Designing a minibinder against an HTH marR-type domain-containing protein

Target, an HTH marR-type domain-containing protein: MRATVDQLAAWRALYRADSLLFTALNDQLRAGAGIVYAEREVLDALHRGGGRLRMGSLAAELMISRSGTTRLVARMETSGWVRRVSVPEDRRATWAELTDTGRDVLRRAQPIVDVVVAEFFGGHVSTVALRTCAVALSTVAAANLGSG

Starting minibinder: SEEEIEDAENNARIALRLAKNAFTLIKDTIKDLFKQKKDIKDAKKSGKLSKAEIKEKEATFITSIFLLGLQIELHFKIKAVHKKAVIKYKKLLQ

Predicted complex (target, then binder):
Amino acid sequence: MRATVDQLAAWRALYRADSLLFTALNDQLRAGAGIVYAEREVLDALHRGGGRLRMGSLAAELMISRSGTTRLVARMETSGWVRRVSVPEDRRATWAELTDTGRDVLRRAQPIVDVVVAEFFGGHVSTVALRTCAVALSTVAAANLGSG
Amino acid sequence: SEEEIEDAENNARIALRLAKNAFTLIKDTIKDLFKQKKDIKDAKKSGKLSKAEIKEKEATFITSIFLLGLQIELHFKIKAVHKKAVIKYKKLLQ
Repeated sequence: MRATVDQLAAWRALYRADSLLFTALNDQLRAGAGIVYAEREVLDALHRGGGRLRMGSLAAELMISRSGTTRLVARMETSGWVRRVSVPEDRRATWAELTDTGRDVLRRAQPIVDVVVAEFFGGHVSTVALRTCAVALSTVAAANLGSG
Repeated sequence: SEEEIEDAENNARIALRLAKNAFTLIKDTIKDLFKQKKDIKDAKKSGKLSKAEIKEKEATFITSIFLLGLQIELHFKIKAVHKKAVIKYKKLLQ
């Protein structure tokens, strides 16, 4: 089976748009909050998880390797934004926990993310087109969830 | 293995969250459809927009209804992914 012209066009467009948005997010987050996008994603995942997550669960949320997650958390721990903890009920697992400082950084980062995303799409693409795109990409993501 | 069990649990949790997000998209689209209908009614009443501009709003409304159908289909697809992940998790616990 070979990729269709439309599939290749979608792939190339997705890659380019994601790369440009990622660069814009990193630039503005670094300048305005002293954080990079990957670190902001860790803080957001922990916040959504109630303040702490097992390292394996955090890796799954970030869609990166367990080893990559460990290195990222270790760097963020030196910044004081997260800490690694053991819980009595699950002493063999390491958890990452959001600190008060990390909560403050996430709070400061949120409006920066909102503005960058709004400007990235602003005035260029209709609401209907954005929703159609979101449905198409979400459908592909759901079909491939858990594929190793 | 313990890693396989953890991965299955994480997939089930993530799929459930994605299903809930998909449902929120449905709700938001329905709210937007009501707003679009009101905006079209108000535009016709005010006379401030051309016939072409009103026709464009009506076309957008029809496309949004089609999009709602796609969102509903997506929601059910993600619920199926979640069900499969739960079944896999339960089998690994045996």

Every structure here, and every gain, loss or neutral effect, is computed rather than measured.

1. The first round makes two changes, D7N in binder helix 1 and Q71V in helix 2, and the predicted effect is negative. Asp7 forms a salt bridge with target Arg66, while Gln71 only grazes target Val135. The variant cannot be placed reliably on the target. Losing the charge pair is a plausible cause, but the two changes cannot be judged separately. The starting design stays.

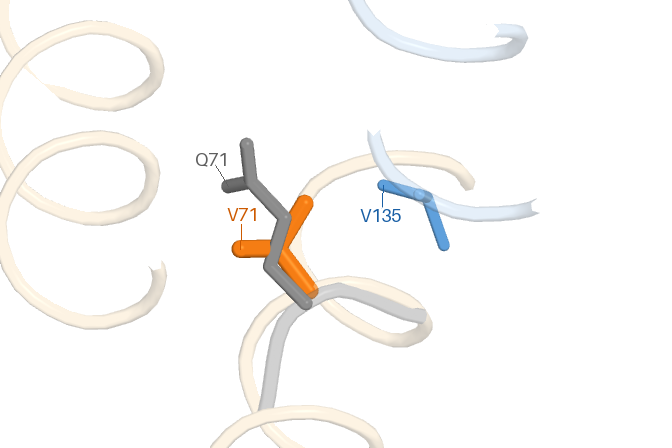
Q71V beside target Val135, with the old side chain in gray, the new one in orange and the target in blue. Throughout, dashed lines are the polar contacts of just the one model drawn; the text goes by what most predictions agree on, which may be fewer bonds.

2. With N11L in helix 1 and H75Y in helix 2, the modelled interface improves. Asn11 hardly reaches target Leu145 and Gly146, whereas leucine rests against both, a sensible match for a nonpolar loop. Neither histidine nor tyrosine at binder position 75 holds a steady contact. Elsewhere, binder Gln71 and Lys77 settle against target Val135 and Thr139, respectively, and binder Glu9 loses its salt bridge to target Arg54. The contacts point to Leu11, though its effect is not isolated. Both changes are kept.

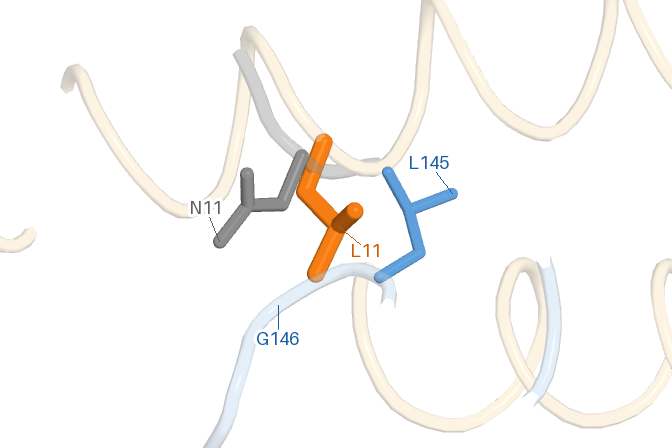
N11L with target Leu145 and Gly146.

3. E3D, near the start of helix 1, leaves the prediction about level with the best design so far. Glu3 lies against target Arg66 and pairs with its charge; the shorter aspartate only brushes it. Binder Glu9 regains its salt bridge to target Arg54, which may compensate. Glu3 is retained.

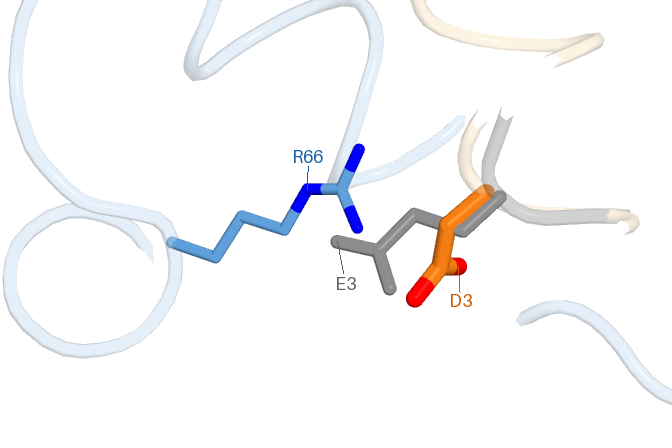
E3D next to target Arg66.

4. I14F, in helix 1, comes out behind in the prediction. Ile14 sits against target Ala60 and Glu61, and with phenylalanine no dependable binding arrangement emerges. The rigid ring may be too bulky for this spot, and the change is dropped.

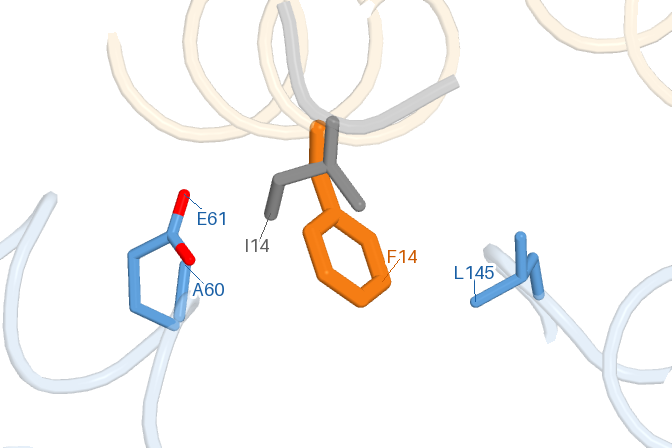
I14F with target Ala60, Glu61 and Leu145.

5. L70I, in helix 2, gives a predicted loss. Leu70 makes only glancing contact with target Val135, yet the variant's position on the target becomes uncertain. Isoleucine branches closer to the backbone and generally suits helices less well, but the contacts do not explain the result. Leu70 stays.

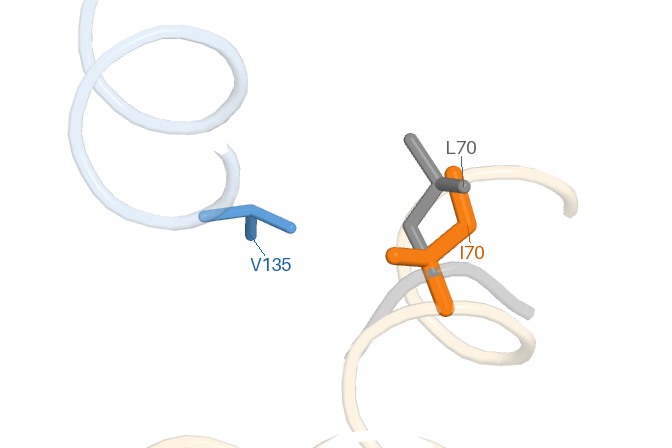
L70I near target Val135.

6. I14T is predicted to impair binding. Where isoleucine fits against target Ala60 and Glu61, the smaller, polar threonine merely skims target Glu61 and Leu145. Binder Arg13 also loses its salt bridge to Glu61, and binder Glu6 its contact with target Gly56. Taken with I14F, this suggests a preference for a medium-sized hydrophobic side chain. Ile14 remains.

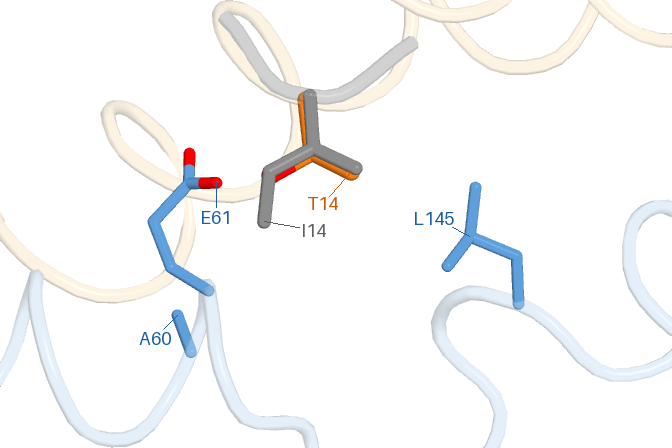
I14T with target Ala60, Glu61 and Leu145.

7. With L67W, in helix 2, the modelled interface deteriorates sharply. Leu67 lies against target Arg131 and Val135, whereas the tryptophan variant yields no trustworthy complex. Its large indole ring probably crowds the target helix. Leucine is retained.

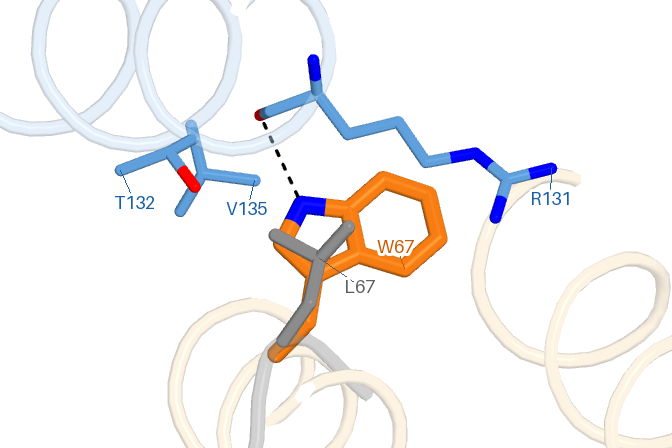
L67W among target Arg131, Thr132 and Val135.

8. For E6F, in helix 1, the predicted effect is negative. Glu6 touches target Gly56 and forms a salt bridge with target Arg66; phenylalanine gives up both and leans on target Arg54. Binder Glu2 gains a salt bridge to target Arg92 and binder Arg17 meets target Arg48, while binder Lys77 leaves target Thr139. The new contacts apparently do not repay the lost ones, and Glu6 stays.

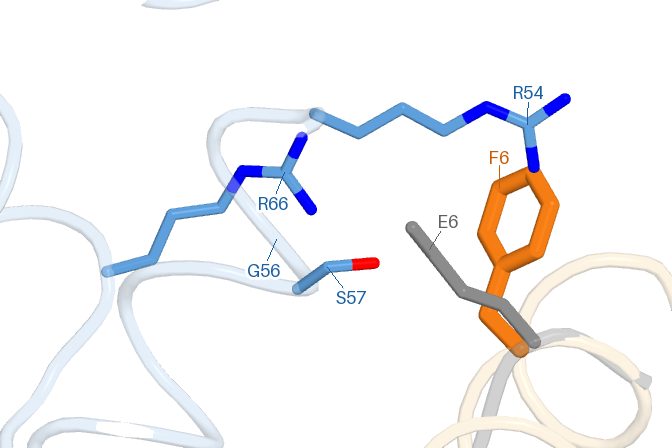
E6F with target Arg54, Gly56, Ser57 and Arg66.

9. S64D, in helix 2, brings a large predicted gain. Serine scarcely reaches target Val128, while aspartate rests against it. In helix 1, binder Ile14, Leu18 and Ala22 gain contacts with target Leu145, Ala142 and Val135, respectively. In helix 2, binder Leu67 parts from target Arg131 and Val135, and Gln71 also leaves Val135. Aspartate is no natural partner for valine, so the benefit may come from a shift in seating that draws the nonpolar face of helix 1 onto the target. This becomes the best design so far.

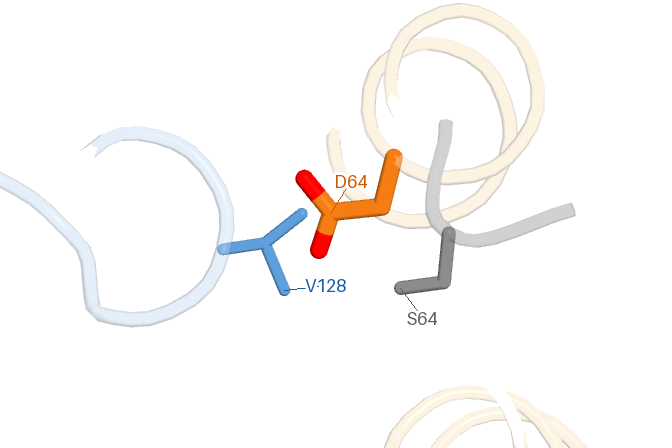
S64D beside target Val128.

10. S46D, in helix 1, is neutral in the prediction. Neither side chain has a lasting contact with the target, which suggests that extra negative charge is not useful in itself. The change is not kept.

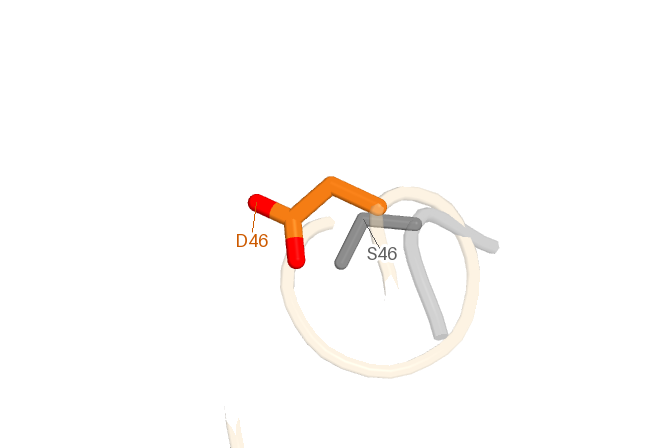
S46D, with no target residue close enough to be drawn.

11. Together, N10F in helix 1 and I78Y in helix 2 come out far behind in the prediction. Asn10 hydrogen-bonds to target Ser57 and touches target Ala60, while Ile78 nestles against target Ser138, Thr139 and Ala142. The variant has no reliable placement. Phenylalanine cannot supply that hydrogen bond, and either ring could crowd its site, so the cause remains open. Both changes are discarded.

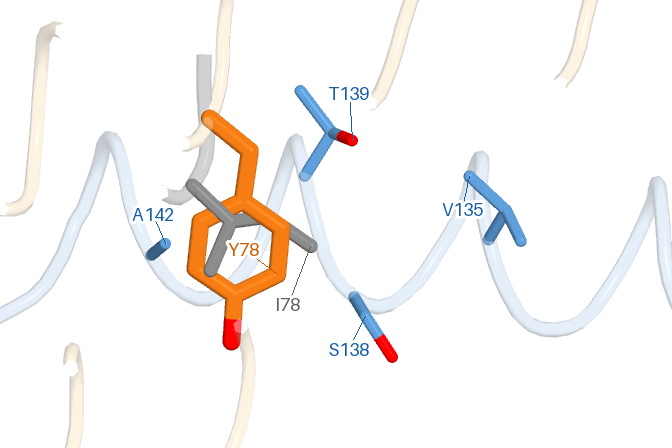
I78Y with target Val135, Ser138, Thr139 and Ala142.

12. Pairing E6L with T29E, both in helix 1, makes little predicted difference. In the best design so far, Glu6 forms salt bridges with target Arg54 and Arg66; leucine still touches Arg54 but loses both bridges. Glu29 keeps threonine's contact with target Val128 and replaces its hydrogen bond to target Arg131 with a salt bridge. Other contacts shift too, with binder Gln71 meeting Arg131 as binder Asp28 leaves it. A gain at one site may offset a loss at the other, but this round cannot show that. Neither change is kept.

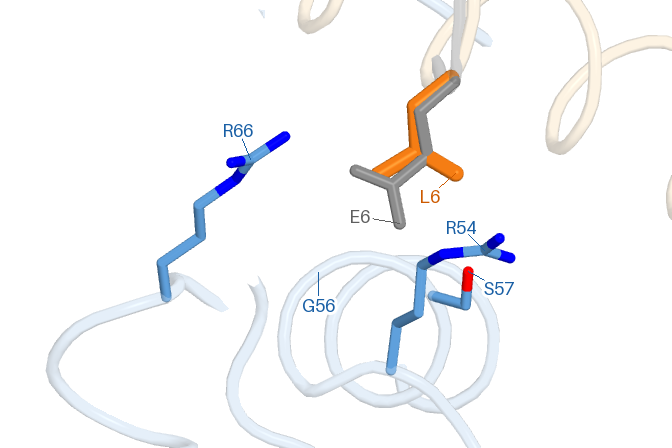
E6L with target Arg54, Gly56, Ser57 and Arg66.

13. R13K and R17K, a turn apart in helix 1, produce a predicted loss. Both arginines form salt bridges with target Glu61. Lys17 preserves its bridge and remains near the like charge of target Arg48, but Lys13 has no steady partner. Arginine's longer reach may matter at position 13, although neither change is tested alone. Both arginines stay.

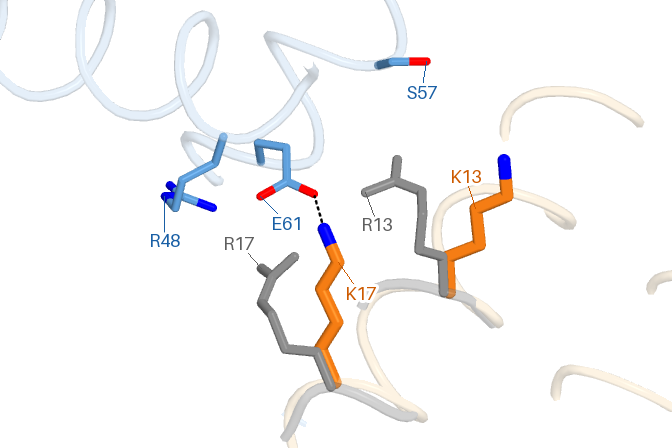
R13K and R17K with target Arg48, Ser57 and Glu61.

14. A52E, in helix 2, leaves predicted binding essentially unchanged. Neither alanine nor glutamate engages the target steadily, so the new charge presumably has little to act on. Ala52 remains.

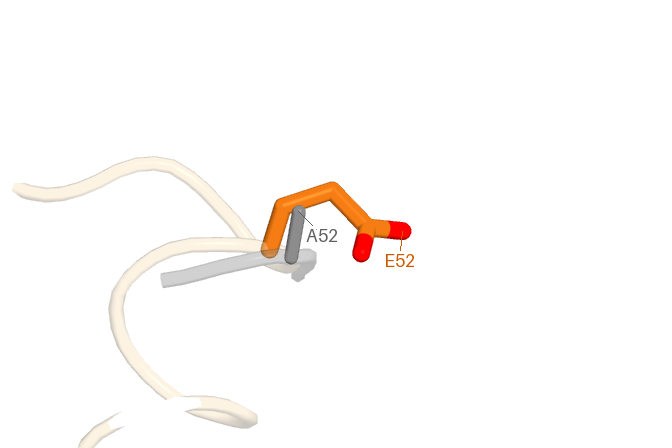
A52E, with no target residue near enough to appear.

15. With E6Q, the modelled interface deteriorates. Glutamine is about the size of glutamate but uncharged, and it trades the salt bridges with target Arg54 and Arg66 for a hydrogen bond to target Ser57. This suggests that the charge matters, in agreement with E6F, and with E6L if T29E compensates there. Glu6 is retained.

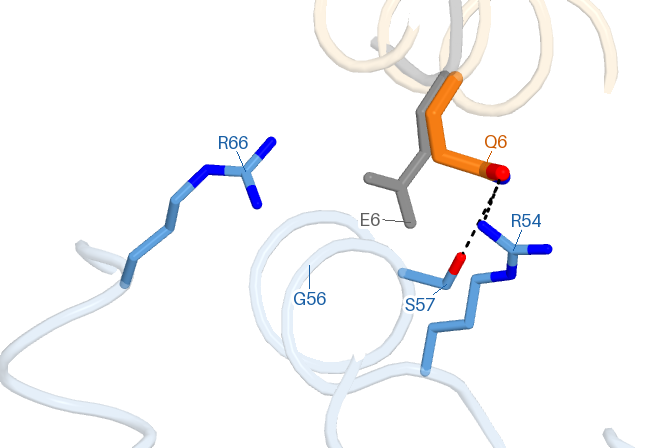
E6Q with target Arg54, Gly56, Ser57 and Arg66.

16. L11Y, in helix 1, comes out ahead in the prediction. Like leucine, tyrosine lies against target Leu145 and Gly146, while binder Ile78 loses its contact with target Ala142. No new partner explains the gain, but the ring may cover the loop more fully than leucine or the original asparagine. The change is kept.

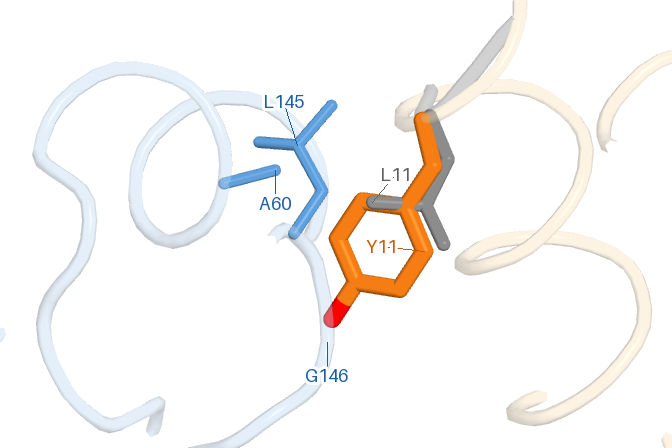
L11Y with target Ala60, Leu145 and Gly146.

The best design overall carries N11Y, S64D and H75Y relative to the start. It comes out far ahead of the starting design in the prediction, and its interface is modelled with confidence.

Final minibinder: SEEEIEDAENYARIALRLAKNAFTLIKDTIKDLFKQKKDIKDAKKSGKLSKAEIKEKEATFITDIFLLGLQIELYFKIKAVHKKAVIKYKKLLQ

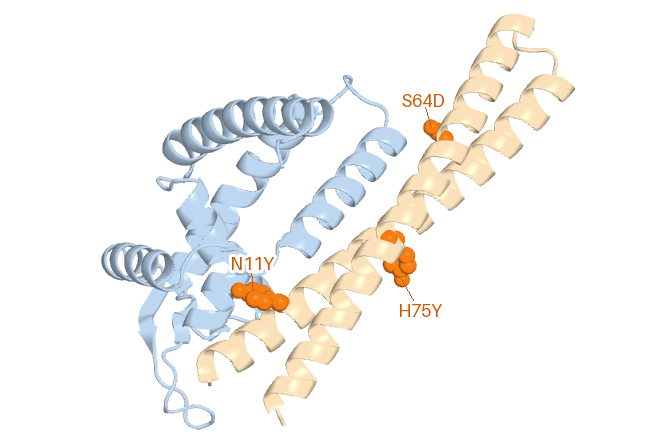
The final complex, with the target in pale blue, the binder in pale orange and the side chains that differ from the start as orange spheres.

For this target, the predictions favor matched charges and polar contacts along binder helix 1. Acidic Glu6 and Asp7 pair with target Arg66, Asn10 hydrogen-bonds to target Ser57, and Arg13 and Arg17 pair with target Glu61. Farther along, Thr29 and Asp32 engage target Arg131.

They also favor a close, largely nonpolar fit along the target from Val128 to Gly146. Binder position 11 does best with tyrosine among the residues tried, and position 14 with medium-sized, hydrophobic isoleucine. Binder Leu18, Ala22, Leu25, Leu67, Leu70, Leu74, Ile78 and Val81 line the target helix, with Asp64 at target Val128 and Gln71 hydrogen-bonding to target Thr132.

The predictions argue against removing the charge at binder position 6, placing large rings at 14 or 67, or using threonine at 14 or isoleucine at 70. They also disfavor three pairs whose members remain untested alone: D7N with Q71V, N10F with I78Y, and R13K with R17K. Acidic residues added away from the interface, at 46 or 52, bring no predicted benefit.